The target was the ubiquitin-like domain of the E3 ubiquitin-protein ligase parkin from Drosophila melanogaster.

Target sequence: LSIYVKTNTGKTLTVNLEPQWDIKNVKELVAPQLGLQPDDLKIIFAGKELSDATTIEQCDLGQQSVLHAI

Starting antibody Fv, numbered sequentially along each chain: VH: EVQLVQSGAEVKKPGESLKISCKGSGYDFTKYYYGWVRQMPGKGLEWMGLINPYFNRAEYSPSFQGQVTISADKSITTAYLQWSSLKASDTAMYYCARVGSRSRGELDSWGQGTLVTVSS VL: DIVMTQTPLSSPVTLGQPASISCRSSQSLLHSNGKNYLSWLQQRPGQPPRLLIYEASNRASGVPDRFSGSGAGTDFTLKISRVEAEDVGVYYCMQGLNRLWTFGGGTKVEIK

Computed backbone of the complex, before any changes:
């Protein structure tokens, strides 16, 4: 699954996710690219913060969906 | 073909360390989680924990937290289960299993098992 | 932890006759996506476990259609329509609602 992660600075990252991965894994992918720790990030989809334990399959994401990292 | 091949049987004494392995082949190793399952002689299956080798982060069943170390080396497509100090009660068959790609709690591929015997 | 309870502990069956195994979970395995995260495993004597059924009713690849799973929520059933000699072994249910997997105690199927 290929999706976009937008930051509050205007950067857009492309990430490839596996269905069994979780939001903590998304933070682990994105945080280093921003010079942050995973725990410093919140992941937002459709206006709601996703919890670390939520799996990608559970998020109801499609190809090229947009997540926001704050 | 998806295969999980485990290291051979071990005979150890209490207090010794041990690291057993589970090598995956025939697929992209880093796309999956790998779990360890204990089966004591004549008993059922017990979940021990799992690891995602891409992130190299392990998660443990409460019963096994602090009792074992789960690790992986993605460069050689191998997951590990390790004890720092074995006890006689660690005598069991240990299986590795791959968590299915759909995150549905399915264990869709299993290793052949590693028999660990710990005797004084 | 989600507790999984299987009955019976042993199921002696005449060759060619049906067998039925029950599994009950201490909490619902129905996820908000409409799926029940319940799997069935088969362990033949001296063999590693093998996935038979996932999501309560889906047969894994290579599993004969004499195996069927049913149920929802907290109550699930595995059926073997006509038991063959190769079906001897221990069957386990397993919940997969979260990454803390738990297993039933197992049901031994044997030919009488």
């Amino acid at each position: 699954l290929s999706i976009y992660v937008k930051t509050n600075t205007g950067k857009t990252l492309t990430v490839n996710l596996e269905p069994q991965w979780d939001i903590k894994n998304v933070k682990e992918l994105v945080a280093p690219q921003l010079g942050l720790q995973p725990d410093d990030l919140k992941i937002i989809f459709a206006g709601k913060e996703l919890s670390d334990a939520t799996t990608i399959e559970q998020c109801d994401l499609g190809q090229q969906s947009v997540l926001h990292a704050i | 073909e998806v295969q999980l091949v485990q290291s051979g049987a071990e005979v150890k004494k209490p207090g010794e360390s041990l690291k057993i392995s589970c090598k995956g082949s025939g697929y992209d190793f880093t796309k999956y989680y790998y779990g360890w399952v204990r089966q004591m002689p004549g008993k059922g299956l017990e979940w021990m924990g799992l690891i995602n080798p891409y992130f190299n982060r392990a998660e443990y069943s409460p019963s096994f937290q602090g009792q074992v170390t789960i690790s992986a080396d993605k460069s050689i497509t191998t997951a590990y289960l390790q004890w720092s100090s074995l006890k006689a009660s660690d005598t069991a068959m240990y299986y590795c299993a791959r968590v299915g790609s759909r995150s549905r709690g399915e264990l869709d591929s299993w290793g052949q098992g590693t028999l660990v015997t710990v005797s004084s | 932890d989600i507790v999984m309870t299987q009955t019976p502990l042993s199921s002696p069956v005449t060759l060619g006759q049906p067998a039925s195994i029950s599994c009950r979970s201490s909490q619902s395995l129905l996820h908000s996506n409409g799926k029940n995260y319940l799997s069935w495993l088969q362990q033949r004597p001296g063999q590693p476990p093998r996935l038979l059924i996932y999501e309560a009713s889906n047969r894994a690849s290579g599993v004969p259609d004499r195996f069927s799973g049913s149920g929802a929520g907290t109550d699930f059933t595995l059926k073997i329509s006509r038991v063959e000699a190769e079906d001897v072994g221990v069957y386990y249910c397993m919940q997969g609602l979260n990454r803390l997997w738990t297993f039933g105690g197992g049901t031994k199927v044997e030919i009488k």

None of these binders was made or assayed, so all structures and binding effects are predictions.

## Variant 1: heavy-chain 104

Mutating heavy-chain Arg104 to Ala, in CDR-H3, was predicted to be helpful. The starting antibody could not be placed reliably on parkin, whereas this variant took up a defined position, with the Ala104 backbone hydrogen-bonded to target Glu57. A backbone bond needs a close approach, which the long arginine may have obstructed. This variant became the incumbent, the design on which further mutations were made.

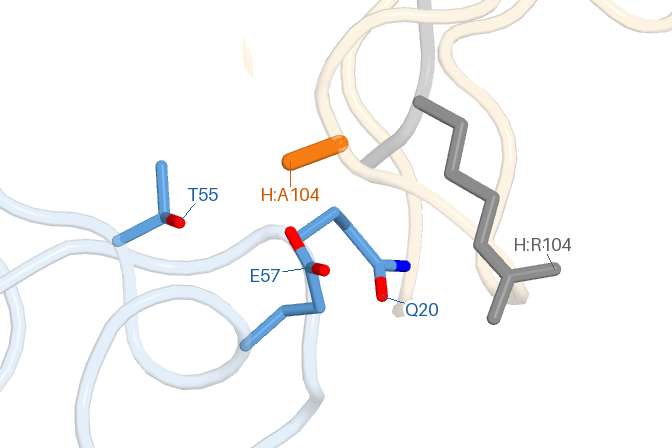
Heavy-chain Arg104 (old side chain, gray) to Ala (new side chain, orange), with target Gln20, Thr55 and Glu57 (blue). Each close-up shows one of several predicted models, with close polar atoms joined by dashes; a bond that most other predictions lack is treated as absent in the text.

## Variant 2: heavy-chain 31 and 59, light-chain 31

Together, heavy-chain Lys31 to Ile, heavy-chain Glu59 to His and light-chain His31 to Asn were predicted to be harmful. The complex lost its defined arrangement. In the incumbent, Lys31 of CDR-H1 formed a salt bridge with target Glu18, His31 of CDR-L1 rested against target Gln58, and Glu59 of CDR-H2 sat near the similarly charged target Asp22. Losing the salt bridge may have outweighed any relief of repulsion, but the three effects could not be separated.

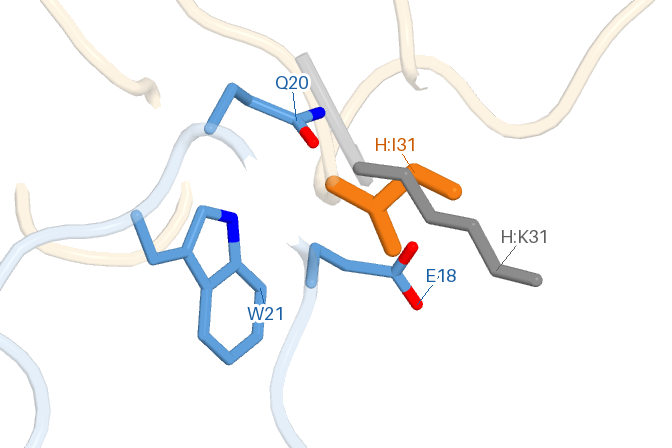
Heavy-chain Lys31 to Ile, with target Glu18, Gln20 and Trp21.

## Variant 3: heavy-chain 33

Heavy-chain Tyr33 to Asn, in CDR-H1, was predicted to be harmless but no gain, and was not kept. The tyrosine had lain against target Gln20 and Trp21 and hydrogen-bonded to target Asn25, while the shorter asparagine only grazed Gln20. Heavy-chain Lys31 also lost its salt bridge. Heavy-chain Asn52 picked up a hydrogen bond to Asn25, which may have offset these losses.

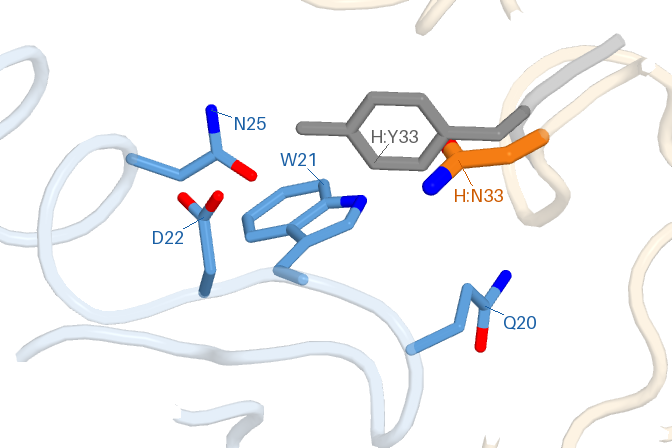
Heavy-chain Tyr33 to Asn, with target Gln20, Trp21, Asp22 and Asn25.

## Variant 4: heavy-chain 99

The prediction for heavy-chain Val99 to Leu, in CDR-H3, was neutral. Valine had only brushed target Gln20, and leucine made no consistent contact, so little was gained or lost at the interface. The incumbent kept its valine.

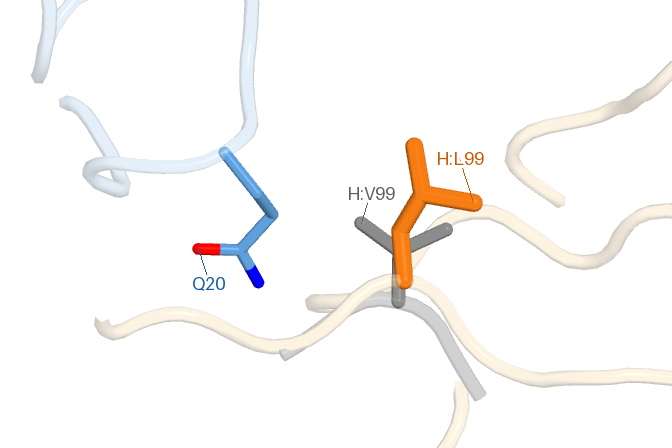
Heavy-chain Val99 to Leu, with target Gln20.

## Variant 5: heavy-chain 104

Changing heavy-chain Ala104 to Tyr was predicted to be harmful. The backbone bond from this position to target Glu57 disappeared, as did the salt bridge from light-chain Lys35 and the hydrogen bond and packing from light-chain Tyr37 to the same glutamate. Heavy-chain Ser101 and Arg102 bonded to Glu57 instead, apparently without making up the difference. Like the original arginine, tyrosine was probably too bulky here, and alanine stayed.

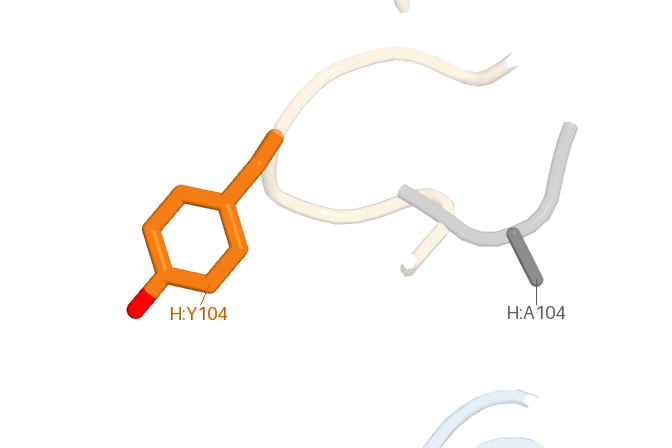
Heavy-chain Ala104 to Tyr, with the old binder superimposed on the new pose.

## Variant 6: heavy-chain 101

Heavy-chain Ser101 to Gly, in CDR-H3, was predicted to be helpful. Serine had made glancing contact with target Pro19 and Gln20, and glycine had no stable contact of its own. The gains lay nearby: heavy-chain Ala104 now packed against target Gln20 and Glu57, and light-chain Lys35 against Glu57, although light-chain Tyr37 no longer packed against target Gln58. Glycine's small size and backbone freedom may have let the loop settle closer. The new incumbent carried both Ala104 and Gly101.

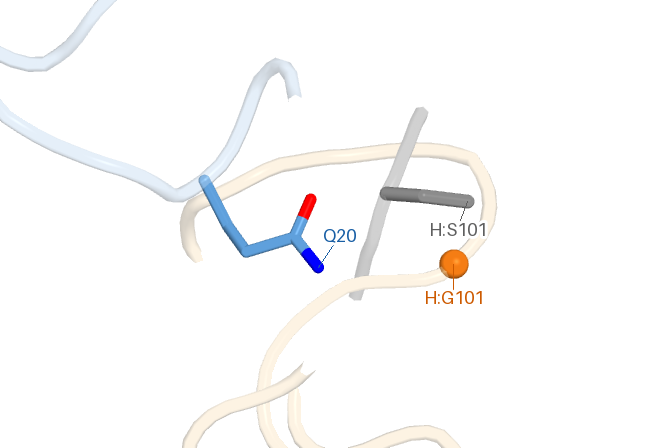
Heavy-chain Ser101 to Gly, with target Gln20.

## Variant 7: heavy-chain 99

Repeated on the new incumbent, heavy-chain Val99 to Leu was predicted to be harmful. Leucine packed against target Gln20 where valine had only skimmed it, so the contacts did not explain the result. The same mutation had been neutral alongside heavy-chain Ser101, which suggested that its effect depended on the rest of the loop. It was dropped.

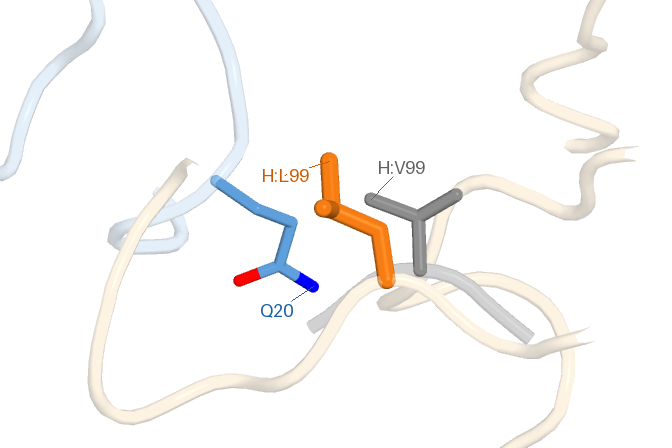
Heavy-chain Val99 to Leu, beside target Gln20.

## Variant 8: heavy-chain 33

Heavy-chain Tyr33 to Asn was also repeated and was predicted to be harmless, again without benefit. The ring's contacts with target Gln20 and Trp21 were largely lost, and heavy-chain Asn52 once more took over the hydrogen bond to target Asn25. Heavy-chain Tyr54 switched its packing from target Leu29 to Trp21. The exchanges appeared to balance, and the incumbent stood.

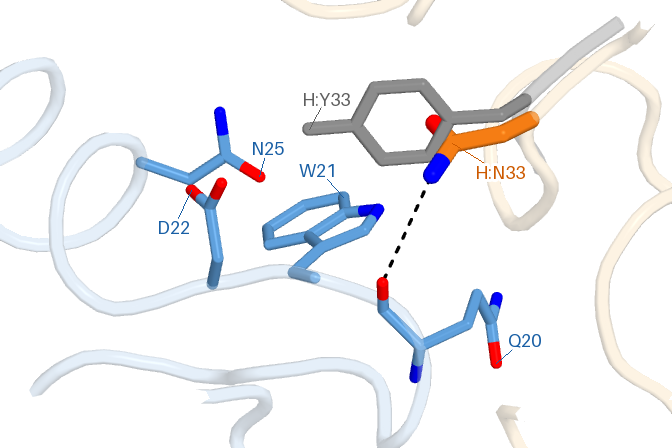
Heavy-chain Tyr33 to Asn, beside target Gln20, Trp21, Asp22 and Asn25.

## Variant 9: heavy-chain 103 and 105, light-chain 33

The combination of heavy-chain Ser103 to Arg, heavy-chain Gly105 to Asn and light-chain Asn33 to Asp was predicted to be very harmful. No reliable complex emerged. Previously, Ser103 of CDR-H3 had lightly touched target Glu57, Asn33 of CDR-L1 had brushed target Glu57 and Gln58, and Gly105 had made no lasting contact. Added bulk in CDR-H3 or a negative charge beside Glu57 could each have contributed.

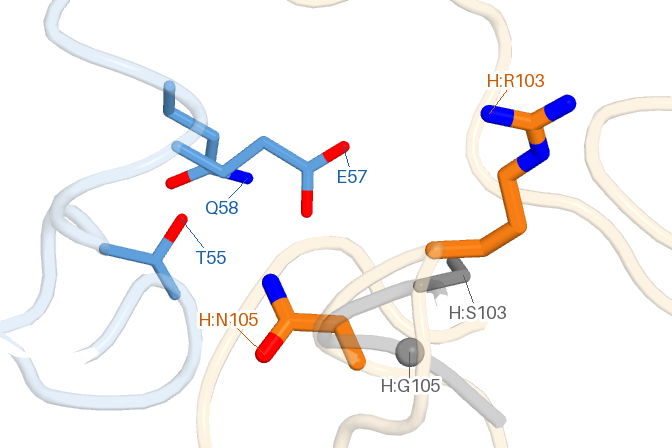
Heavy-chain Ser103 to Arg and Gly105 to Asn, with target Thr55, Glu57 and Gln58.

## Variant 10: light-chain 33

On its own, light-chain Asn33 to Ser was predicted to be very harmful. The antibody could no longer be placed with confidence, a larger effect than the asparagine's faint contacts with target Glu57 and Gln58 could explain. Asparagine often stabilizes turns, so it may have supported the shape of CDR-L1. It was retained.

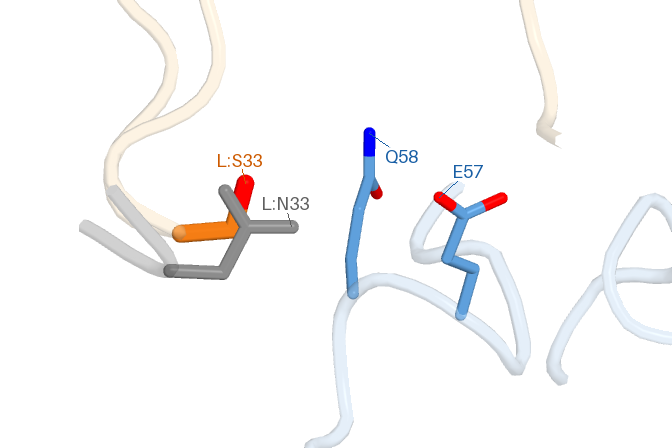
Light-chain Asn33 to Ser, with target Glu57 and Gln58.

## Variant 11: heavy-chain 54, 55 and 103

Heavy-chain Tyr54 to Asn, Phe55 to Leu and Ser103 to Leu were jointly predicted to be very harmful. The variant had no dependable pose. In the incumbent's CDR-H2, Phe55 covered target Trp21, Asn25, Glu28 and Leu29, and Tyr54 also leaned on Leu29. Removing two rings from this partly hydrophobic patch was a plausible cause, although the new leucine at 103, near target Glu57, could have shared the blame.

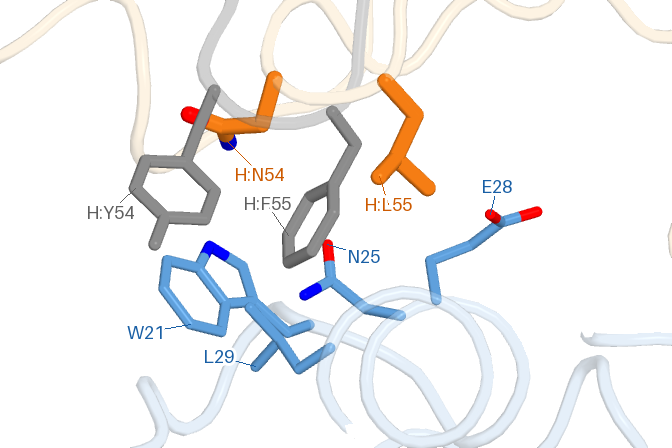
Heavy-chain Phe55 to Leu and Tyr54 to Asn, with target Trp21, Asn25, Glu28 and Leu29.

## Variant 12: heavy-chain 32, 57 and 99

A variant with heavy-chain Tyr32 to Phe, Arg57 to Ser and Val99 to Lys was predicted to be very harmful. Arg57 of CDR-H2 had lain along target Lys24 and formed a salt bridge with target Glu28, which the short, uncharged serine scarcely reached. The pose shifted, with Phe32 packing against target Gln20 and Lys99 hydrogen-bonding to its backbone. These new contacts did not rescue the variant. The lost salt bridge may have mattered, but it was not tested alone.

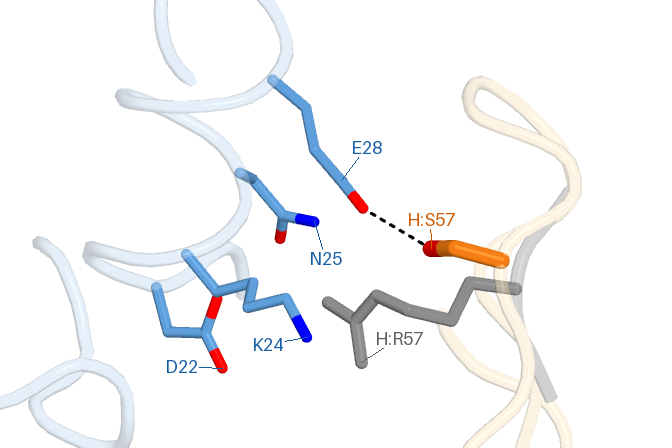
Heavy-chain Arg57 to Ser, with target Asp22, Lys24, Asn25 and Glu28.

## Variant 13: heavy-chain 32, 57 and 104

Combining heavy-chain Tyr32 to Lys, Arg57 to Lys and Ala104 to Gly was predicted to be harmful. Lys57 preserved the salt bridge to target Glu28 but brought its positive charge close to target Lys24. Gly104 gave up alanine's packing and its backbone bond to target Glu57, while position 32 remained in marginal contact with target Gln20. Either the repulsion or the missing methyl group could have been costly, and none of the three mutations was kept.

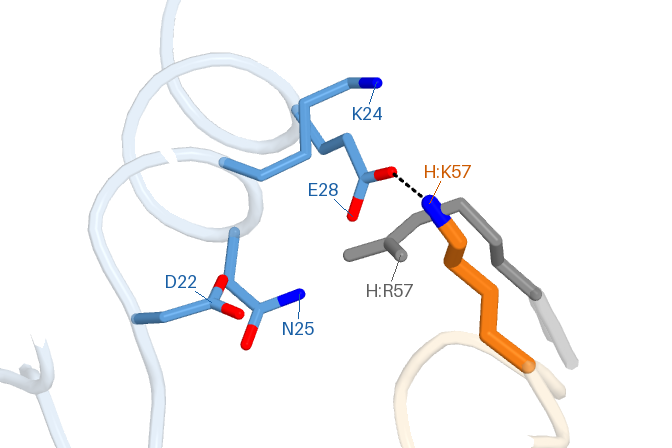
Heavy-chain Arg57 to Lys, with target Asp22, Lys24, Asn25 and Glu28.

## Variant 14: light-chain 37

Light-chain Tyr37 to Phe, in CDR-L1, was predicted to be very harmful. Tyrosine had both packed against and hydrogen-bonded to target Glu57. Phenylalanine lacked only the hydroxyl, yet the complex became ill-defined, suggesting that this position needed a hydrogen-bonding group facing the polar target surface. The incumbent was unchanged.

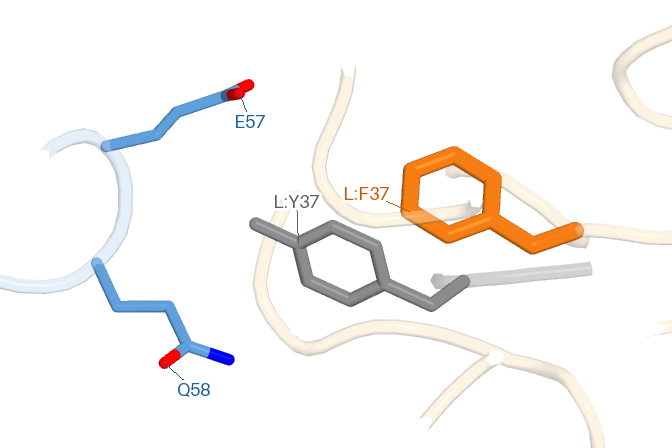
Light-chain Tyr37 to Phe, with target Glu57 and Gln58.

## Variant 15: light-chain 100

In CDR-L3, light-chain Leu100 to Gln was predicted to be harmless, with no advantage. Neither residue consistently reached the target. Elsewhere, heavy-chain Val99 gained packing against target Gln20 and light-chain Lys35 lost packing against target Glu57. The leucine stayed.

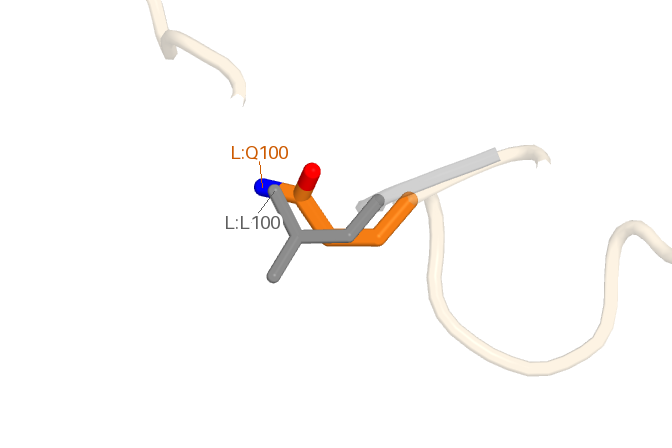
Light-chain Leu100 to Gln, with no target residue near enough to be drawn.

## Variant 16: heavy-chain 33 and 56, light-chain 37

Heavy-chain Tyr33 to Asn, heavy-chain Asn56 to Gly and light-chain Tyr37 to Gln were together predicted to be very helpful, and the variant became the incumbent. The antibody shifted on the target. Heavy-chain Asn33 and Asn52 both hydrogen-bonded to target Asn25, and light-chain Gln37 bonded to target Gln58 where tyrosine had bonded to Glu57. Heavy-chain Lys31 lost its salt bridge and backbone bonds, while heavy-chain Thr30 gained a backbone bond to target Trp21.

Gly56 had no persistent contact but may have loosened CDR-H2. Since heavy-chain Asn33 alone had twice been neutral, the gain probably required at least one of the other two mutations, neither of which was isolated.

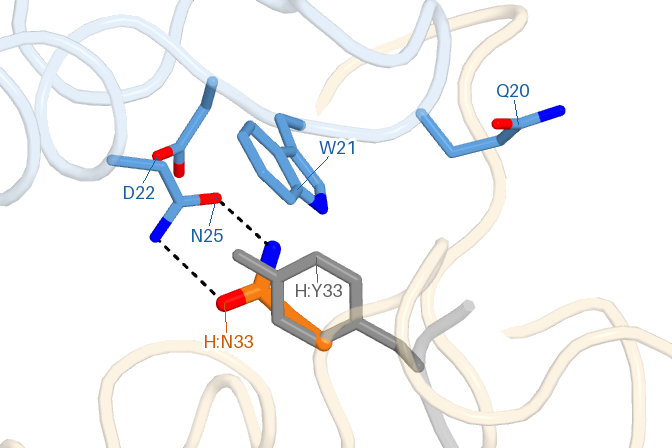
Heavy-chain Tyr33 to Asn, shown with target Gln20, Trp21, Asp22 and Asn25.

## The resulting design

Variant 16 was the best overall and was predicted to bind far better than the start. It carried heavy-chain Tyr33 to Asn, Asn56 to Gly, Ser101 to Gly and Arg104 to Ala, plus light-chain Tyr37 to Gln.

Final sequence: VH: EVQLVQSGAEVKKPGESLKISCKGSGYDFTKYNYGWVRQMPGKGLEWMGLINPYFGRAEYSPSFQGQVTISADKSITTAYLQWSSLKASDTAMYYCARVGGRSAGELDSWGQGTLVTVSS VL: DIVMTQTPLSSPVTLGQPASISCRSSQSLLHSNGKNQLSWLQQRPGQPPRLLIYEASNRASGVPDRFSGSGAGTDFTLKISRVEAEDVGVYYCMQGLNRLWTFGGGTKVEIK

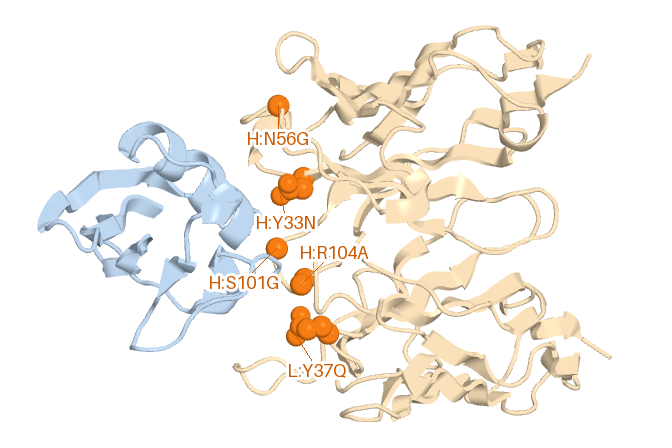
The whole final complex, with the target pale blue, the binder pale orange and the side chains that differ from the start as orange spheres.

## What the predictions favored

Around target Trp21 and the helix bearing Asn25, Glu28 and Leu29, the predictions favored aromatic packing beside short polar side chains. In the final model, heavy-chain Tyr54 and Phe55 supplied the rings, Asn33 and Asn52 the hydrogen bonds, and Arg57 further packing against target Glu28 and Pro38. Complementary charges lay alongside, with heavy-chain Glu59 pairing with target Lys24 and light-chain Arg99 with target Asp22.

Along the target stretch from Ala53 to Gln58, they favored small CDR-H3 residues and a polar CDR-L1. Heavy-chain Gly101 ended up bonding through its backbone to target Thr55, and heavy-chain Ala104 rested on target Ala53. Light-chain His31 and Gln37 hydrogen-bonded to target Thr54 and Gln58, respectively.

Single mutations, all assessed before the final shift in pose, argued against bulk at heavy-chain 104, leucine at heavy-chain 99 alongside Gly101, serine at light-chain 33, and a side chain unable to hydrogen-bond at light-chain 37. Combined mutations gave weaker grounds for avoiding the loss of the CDR-H2 rings or heavy-chain Arg57.